Scientist: A loop phenylalanine on this target lies against both chains of the starting antibody Fv. The target is an aminomethyltransferase C-terminal domain-containing protein: MARKQTRKLVGFKLDAKSARPLEGHIVLSSSTQADCAITGNVTSCEYSSTLGANIGMAFVGIEQHDVGTKFPIRVDHGEVVMAEVVNLPFYDADNARQEVL

The starting Fv is: VH: QVQLKQSGPGLVQPSQSLSITCTVSGFSLTKYIVHWVRQSPGKGLEWLGLIVSRGQTEYSPAFISRLSISEDNSKSQVFFKMNSLQADDTAIYFCARSNFRPNAFVMDYWGQGTSVTVSS VL: DIVMTQSQKFMSTTVGDRVSITCKASQNINKYLAWYQQKPGQSPKLLIYSASNRATGVPDRFTGSGSGTDFTLTISNMQSEDLADYFCQQAYSGSNATFGGGTKLEIK

A model of the two together, with the target as the first chain:
């Protein structure tokens, strides 16, 4: 029962050199403070050769959802990577067609 | 072939609940987002909420107090329930799919719609 | 909330004509605008995403243009099967999508 929305679904991008998040990896309130909270989780992520970046979807906290906001994701082995909220054009990753995602 | 098939027509008495089942085929609910949108003469198209894999949901602020979306991935079904319907909830209700890429709010395939009438 | 305005509720046209349908956003939404076609008794069908990109299977006669606040869907060489309602939708504000009020094309 969701009487008050505490998280929002956003798109994100991440530098291709960073470790790639997977579904279920958690979003944190802060990358630097010991008392950070879990504010969401990754729902999908893939590498886009067209964009040269990792792109995905995640639930994030209400204060983390605006386009351009950066947010930390904890990935495997305890590593934290920084993602950025985006709203990207659709791409056909394999050809010139601009297909719906 | 991607399809979203909705349960049949809904007749709802005032203050009652509306339940709609969206059965999907041609894609996996684990890899796509299902949205609910309604269309009424007075308010046009309105986004109501979404569900992603593992049952996570987001609801429009206008509907969050009375809307519940759930799923059964083993049956490829998404369930929509809205409580306390009033006359102005009379509308056609759609489920619609979006991809797991960014821009989750562009809906490429839509169900056929469920016409819901709330008599006064 | 981002308000999407389609100022023309009805437009009369003739087969073969060029028709332009406009949509105005209450704030800058960059290119994050979709167009949908809806024929009587049917569900919406995605035509255009990201302001100007045609969805799969959409004929070349449908073109989208604009950015910022002013957007246009143009149908060249209007066909009888293009009789429909057309809706714009902002895809800028994340999950809280909002739609224009629609423009109904009629052939005299």
């Amino acid at each position: 029962m969701a009487r008050k929305q505490t998280r929002k679904l956003v798109g994100f991008k991440l530098d291709a050199k960073s470790a790639r998040p997977l579904e279920g990896h958690i979003v944190l309130s802060s990358s630097t403070q010991a008392d950070c909270a879990i504010t969401g989780n990754v729902t999908s992520c893939e590498y886009s050769s067209t964009l040269g970046a990792n792109i995905g979807m995640a639930f994030v906290g209400i204060e983390q959802h605006d386009v351009g906001t950066k947010f930390p994701i904890r990935v495997d082995h305890g590593e934290v990577v920084m993602a950025e909220v985006v709203n990207l054009p659709f791409y056909d990753a394999d050809n010139a067609r601009q297909e719906v995602l | 072939q991607v399809q979203l098939k909705q349960s049949g027509p809904g007749l709802v008495q005032p203050s009652q609940s509306l339940s709609i089942t969206c059965t999907v085929s041609g894609f996996s609910l684990t890899k796509y987002i299902v949205h609910w949108v309604r269309q009424s003469p007075g308010k046009g198209l309105e986004w109501l909420g979404l569900i992603v894999s593992r049952g996570q949901t987001e609801y429009s602020p206008a509907f969050i107090s009375r809307l519940s979306i759930s799923e059964d991935n083993s049956k490829s079904q998404v369930f929509f329930k809205m409580n306390s319907l009033q006359a102005d909830d009379t509308a056609i209700y759609f489920c619609a799919r979006s991809n797991f890429r960014p821009n989750a709010f562009v809906m490429d395939y839509w169900g056929q719609g469920t016409s819901v009438t709330v008599s006064s | 909330d981002i308000v999407m305005t389609q100022s023309q509720k009805f437009m009369s046209t003739t087969v073969g004509d060029r028709v332009s349908i406009t949509c105005k956003a209450s704030q800058n939404i960059n290119k994050y605008l979709a167009w949908y076609q809806q024929k009587p008794g049917q569900s919406p069908k995605l035509l255009i995403y990201s302001a100007s990109n045609r969805a799969t299977g959409v004929p070349d006669r449908f073109t989208g243009s604009g950015s910022g606040t002013d957007f246009t869907l143009t149908i060249s060489n209007m066909q009888s099967e293009d009789l429909a309602d057309y809706f714009c939708q902002q895809a800028y504000s994340g999950s809280n999508a909002t739609f224009g009020g629609g423009t109904k094309l009629e052939i005299k």

How should I read the variants?

Colleague: Every structure and outcome here is computed, and no binding has been measured. H: and L: mark the heavy and light chains, each numbered sequentially, and unprefixed residues are the target's. That phenylalanine is Phe90. Heavy-chain loops also cover the strand residues Leu9, Met57 and Phe59, while the light chain meets Asn87. Each variant builds on the current lead, initially the starting design.

Scientist: What does H:Arg54Gly/H:Glu58Gln/H:Phe100Leu/L:Ala91Val do?

Colleague: It is predicted to be harmless, and the lead stays. In CDR-H2, glycine gives up the salt bridge to Glu23, while glutamine loses the one to Lys8 but still hydrogen-bonds to Leu9's backbone. In CDR-H3, leucine trades contact with Glu46 for Thr43 and adds a backbone bond to Ser44, perhaps compensating. L:Val91 makes no lasting contact.

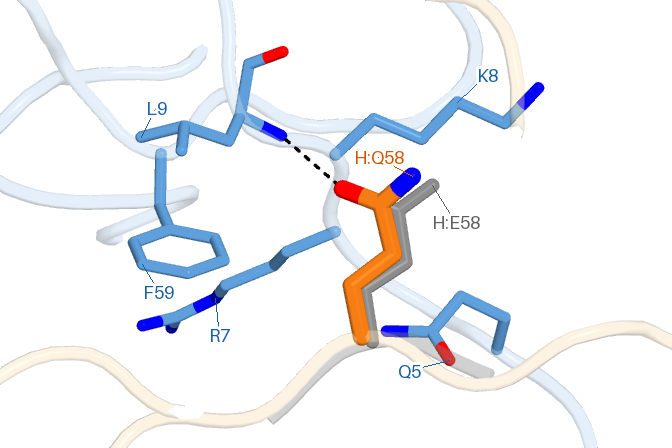
H:Glu58Gln is shown near Gln5, Lys8 and Leu9, with the old side chain gray, the new one orange and target residues blue. Here and below, any dashes link polar atoms that lie close in one sampled model; the discussion ignores those that don't recur across predictions.

Scientist: And L:Tyr32Phe, in CDR-L1?

Colleague: The prediction is neutral, so it isn't kept. Removing the hydroxyl costs a hydrogen bond to Asn87's backbone, but the ring still rests on Asn87, with Pro89 replacing Leu88 as its neighbor. That bond seems dispensable.

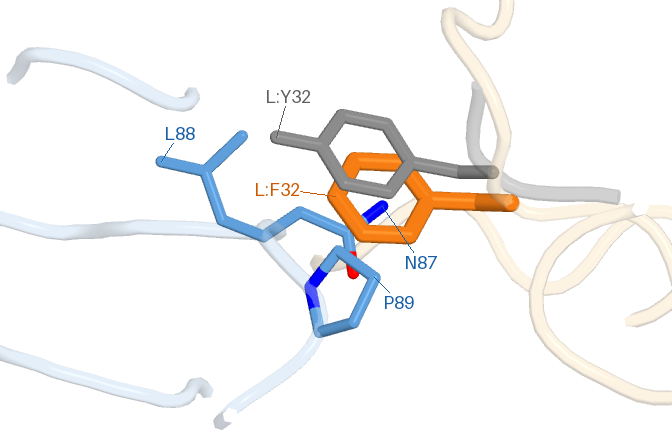
L:Tyr32Phe is shown beside Asn87, Leu88 and Pro89.

Scientist: How about H:Phe105Val/L:Ser50Lys/L:Thr56Ile/L:Ser95Ile?

Colleague: That set is predicted to be very harmful. Beforehand, H:Phe105 grazes Leu9, L:Ser50 brushes Pro89 and Phe90, L:Ser95 just reaches Lys8 and Leu9, and L:Thr56 has no stable partner. The variant cannot be placed reliably on the target, and those faint contacts don't explain why.

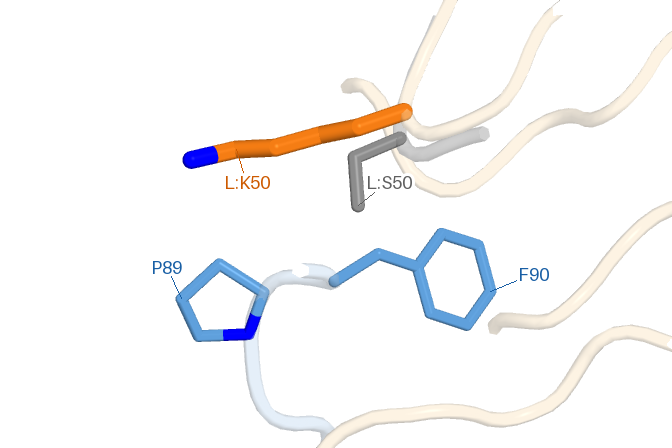
L:Ser50Lys is shown near Pro89 and Phe90.

Scientist: What happens with L:Tyr32Glu/L:Tyr49Phe?

Colleague: Little changes in the predicted outcome, and the lead stands. Glutamate keeps contact with Asn87 without the backbone bond, and framework residue L:Phe49 leaves Phe90 and Val100. The binder shifts and H:Arg101 gains a salt bridge to Asp92, which may offset the losses.

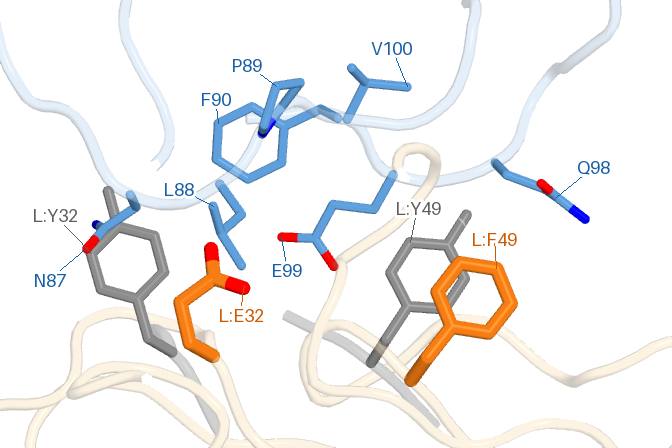
L:Tyr32Glu/L:Tyr49Phe is shown with Asn87, Leu88, Phe90 and Val100.

Scientist: And H:Glu58Thr/H:Phe100Thr/H:Arg101Gly/L:Ser95Trp?

Colleague: Strongly harmful, by prediction, with no trustworthy complex to inspect. The swaps remove the charges that pair H:Glu58 with Lys8 and H:Arg101 with Glu46, take away the ring lying on Ser44, and add bulk near Leu9. Any of these could contribute.

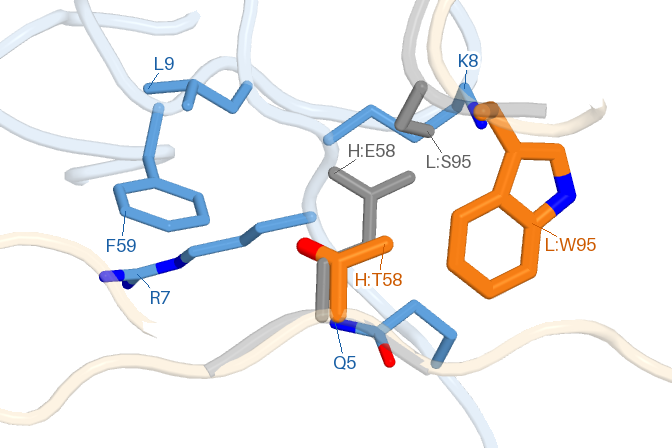
H:Glu58Thr/L:Ser95Trp is laid onto the earlier design's pose near Gln5, Lys8 and Leu9.

Scientist: What about H:Phe100His/L:Ala91Gly, in CDR-H3 and CDR-L3?

Colleague: This pair is predicted to be helpful and becomes the current lead. Phenylalanine lies against Ser44 and Glu46, whereas histidine contacts Thr43, Ser44 and Met57 and hydrogen-bonds to Thr43. A polar ring plausibly suits that hydroxyl-bearing patch. L:Gly91, like alanine, only skims Asn87. The binder also shifts, bonding the backbones of H:Pro102 to Leu88 and H:Ala104 to Asn87, while H:Tyr32 bonds to Asp94. Neither swap can take sole credit.

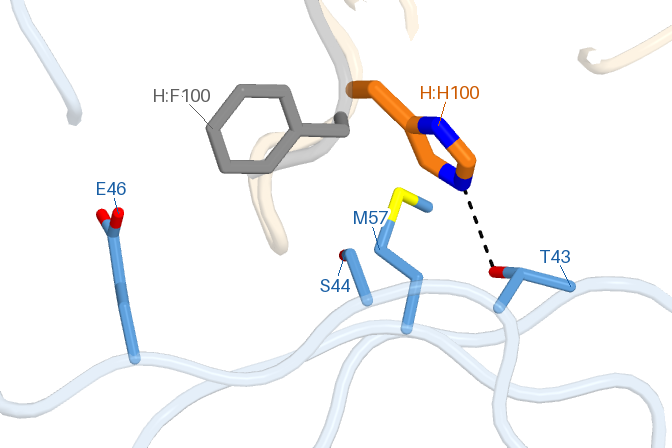
H:Phe100His is shown with Thr43, Ser44, Glu46 and Met57.

Scientist: What does H:His100Thr do to that lead?

Colleague: On its own, it is predicted to be very harmful. Threonine holds none of histidine's contacts, and the recently gained bonds to Leu88, Asn87 and Asp94 disappear. Since phenylalanine, leucine and histidine all reach the target from here, threonine is probably too short, polar though it is.

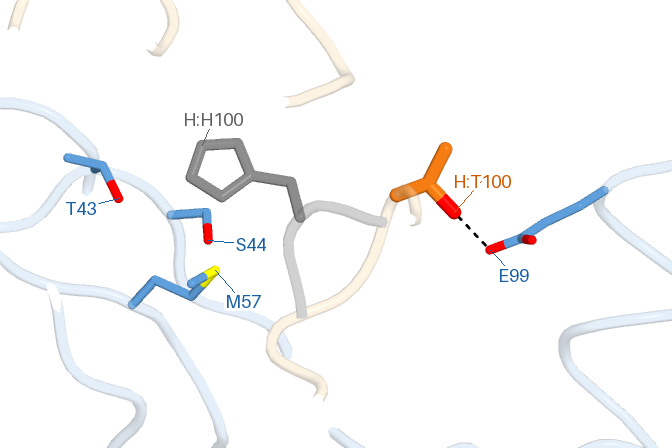
H:His100Thr is shown near Thr43, Ser44 and Met57.

Scientist: How does H:Ile33Met/H:Glu58Gln/H:Pro102Ser/L:Tyr49Phe fare?

Colleague: It comes out as harmless, without displacing the lead. In a shifted pose, methionine in CDR-H1 meets Leu9 instead of Met57. Glutamine again keeps the Leu9 bond without the salt bridge, and L:Phe49 loses a faint touch on Phe90. Serine gives up proline's fit against Gly11, Ile55 and Gly56 and its backbone bond to Leu88. The contacts don't explain why that costs so little.

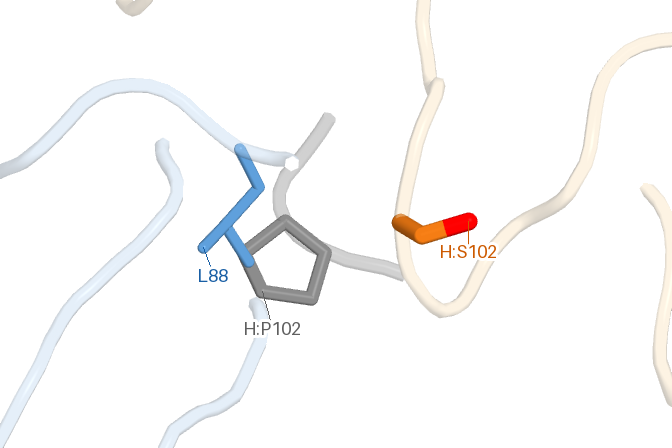
H:Pro102Ser is shown beside Leu88, with the old binder laid onto the new pose.

Scientist: And H:Arg101Gly/H:Pro102Met, both in CDR-H3?

Colleague: A large harmful effect is predicted, and no dependable pose emerges. Glycine cannot pair with Glu46, and methionine replaces the proline nestled against Gly11, Ile55, Gly56 and Leu88. Both swaps may also loosen the loop. The tolerated serine at H:102 casts suspicion on losing arginine, though methionine's bulk could matter too.

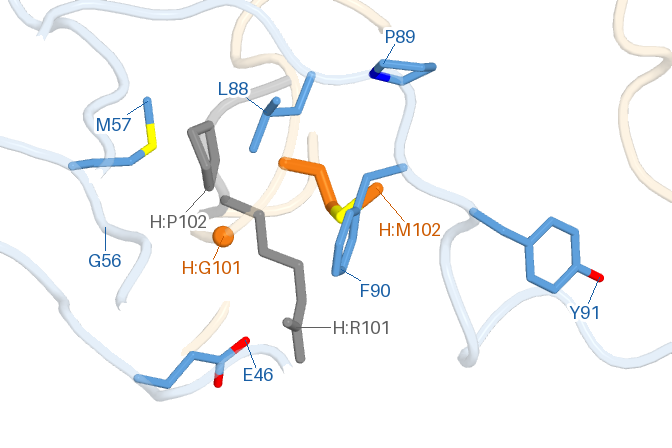
H:Arg101Gly/H:Pro102Met is laid onto the earlier design's pose near Glu46, Gly56 and Leu88.

Scientist: What comes of H:Leu50Val/H:Arg97His?

Colleague: It too is predicted to be very harmful. In CDR-H2, the shorter valine loses leucine's hold on Leu9, and in CDR-H3, histidine loses arginine's glancing contact with Asp94. The binder moves, separating H:His100 from Met57 and breaking H:Pro102's bond to Leu88. Lost hydrophobic packing is a plausible cause, but neither swap is isolated.

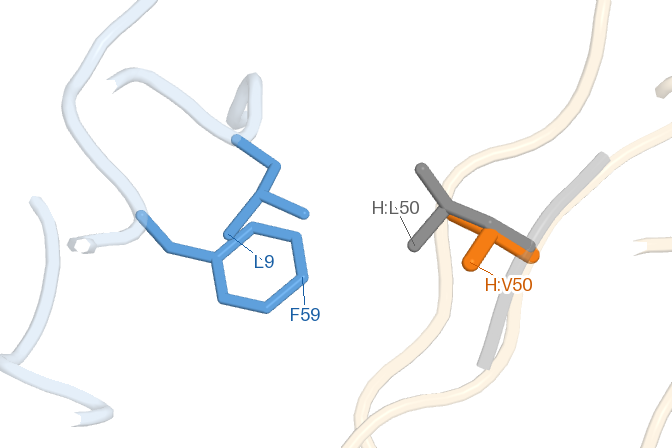
H:Leu50Val is shown with Leu9 and Phe59.

Scientist: How about L:Tyr32Phe/L:Gly94Asn?

Colleague: That is predicted to be harmless, and the lead is unchanged. Phenylalanine drops the Asn87 bond but lies along Asn87, Leu88 and Pro89. In CDR-L3, asparagine exchanges glycine's backbone bonds to Lys8 and His65 for contact with Val10. The pose shifts, with gains and losses that apparently balance.

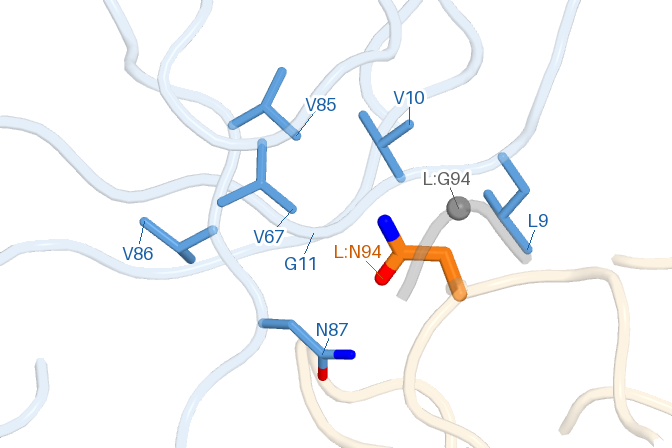
L:Gly94Asn is shown near Val10 and Asn87, with the old binder laid onto the new pose.

Scientist: And H:Phe105Arg, in CDR-H3?

Colleague: The predictions call it helpful, so it joins the current lead. Where phenylalanine presses against Leu9, arginine hydrogen-bonds to that residue's backbone, suggesting that a long donor suits the spot. Elsewhere, L:Tyr32 regains Leu88, and H:Asp108 no longer sits close to the like-charged Asp92. These changes may contribute, although H:Tyr32's bond to Asp94 and H:Ala104's to Asn87 are lost.

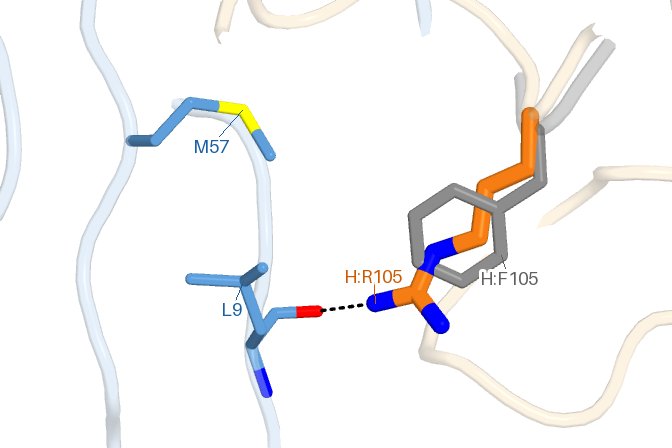
H:Phe105Arg is shown beside Leu9 and Met57.

Scientist: What does H:Ile33Lys/H:Leu50Val/L:Tyr49Arg/L:Gly91Tyr do?

Colleague: It is predicted to be severely harmful, leaving no credible placement. Judging from the lead, it puts a charge near hydrophobic Leu9 and Met57, shortens the leucine on Leu9, replaces the ring against Phe90 with another charge, and adds bulk near Asn87. H:Leu50Val recurs in a harmful set, but again with company.

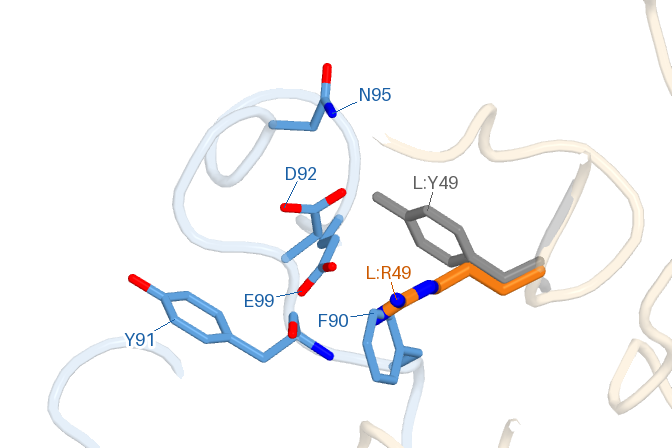
L:Tyr49Arg is laid onto the earlier design's pose near Phe90, Tyr91 and Asp92.

Scientist: What about H:Asn103Val, in CDR-H3?

Colleague: No real change is predicted, and asparagine stays. Either side chain rests against Phe90, so the amide seems unnecessary there. A backbone bond from L:Ser93 to Asn87 goes without evident cost.

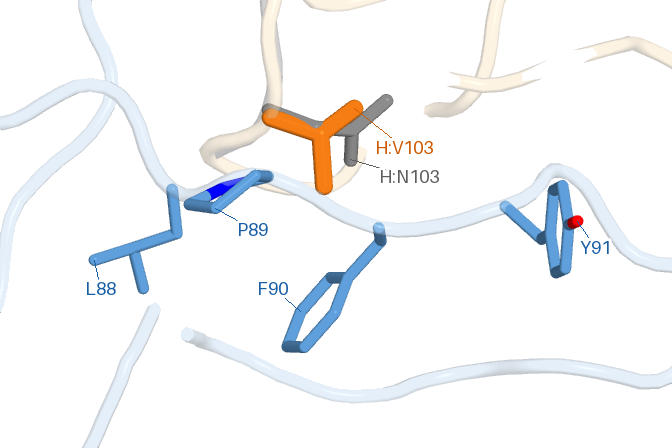
H:Asn103Val is shown with Leu88, Pro89, Phe90 and Tyr91.

Scientist: And L:Tyr32Trp/L:Arg54Met/L:Ala55Leu/L:Gly94Gln?

Colleague: Together they are predicted to be helpful, giving a new lead. Tryptophan covers Asn87, Leu88 and Pro89 without tyrosine's hydrogen bond. Glutamine reaches Val10 and bonds to Asn87, where glycine merely brushes Lys8, Leu9 and His65. In CDR-L2, L:54 remains off the target, and L:55 grazes Asp92 instead of Asn95. Glutamine and tryptophan look the likelier contributors, but their effects aren't separated.

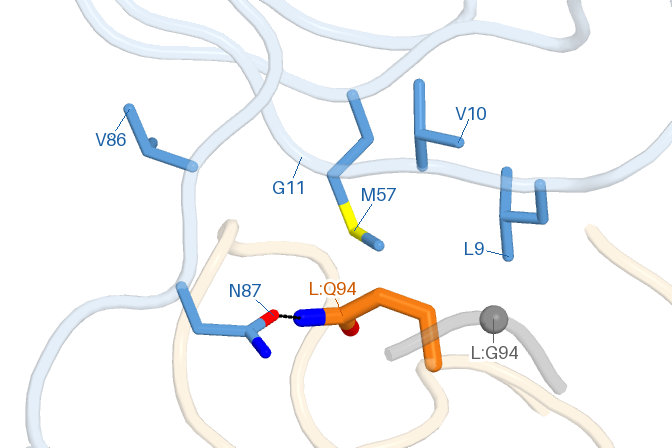
L:Gly94Gln is shown near Val10 and Asn87, with the old binder laid onto the new pose.

Scientist: Which design is best overall?

Colleague: This lead, which is predicted to be far better than the start. It carries H:Phe100His/H:Phe105Arg and L:Tyr32Trp/L:Arg54Met/L:Ala55Leu/L:Ala91Gly/L:Gly94Gln, and its interface is modelled with confidence: VH: QVQLKQSGPGLVQPSQSLSITCTVSGFSLTKYIVHWVRQSPGKGLEWLGLIVSRGQTEYSPAFISRLSISEDNSKSQVFFKMNSLQADDTAIYFCARSNHRPNARVMDYWGQGTSVTVSS VL: DIVMTQSQKFMSTTVGDRVSITCKASQNINKWLAWYQQKPGQSPKLLIYSASNMLTGVPDRFTGSGSGTDFTLTISNMQSEDLADYFCQQGYSQSNATFGGGTKLEIK

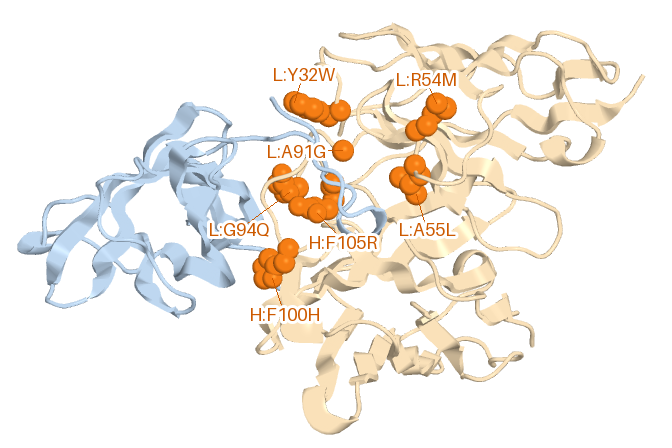
The whole final complex shows the target in pale blue, the binder in pale orange and side chains that differ from the start as orange spheres.

Scientist: So what does this target want from a binder?

Colleague: The predictions favor hydrophobic cover for Leu9, Met57 and Phe59 from H:Ile33, H:Leu50 and H:Val52. In CDR-H3, they favor a side chain at H:100 that reaches Thr43 and Ser44, with histidine in the best design, and keeping H:Arg101 opposite Glu46. Arginine is preferred to phenylalanine at H:105, although its Leu9 bond isn't evident in the final complex.

Along the target's Asn87 to Phe90 loop, the favored arrangement has backbone bonds from H:Pro102 and H:Ala104 to Leu88, with H:Val106 and L:Tyr49 against Phe90. It also has a broad ring at the tolerant L:32 position and a glutamine at L:94 bonding to Asn87. The salt bridges to Glu23 and Lys8 appear negotiable.

The clearest thing to avoid is threonine at H:100. With less certainty, because those swaps come in groups, the predictions also discourage glycine at H:101, shortening H:Leu50, and putting a charge at H:33 beside the hydrophobic patch.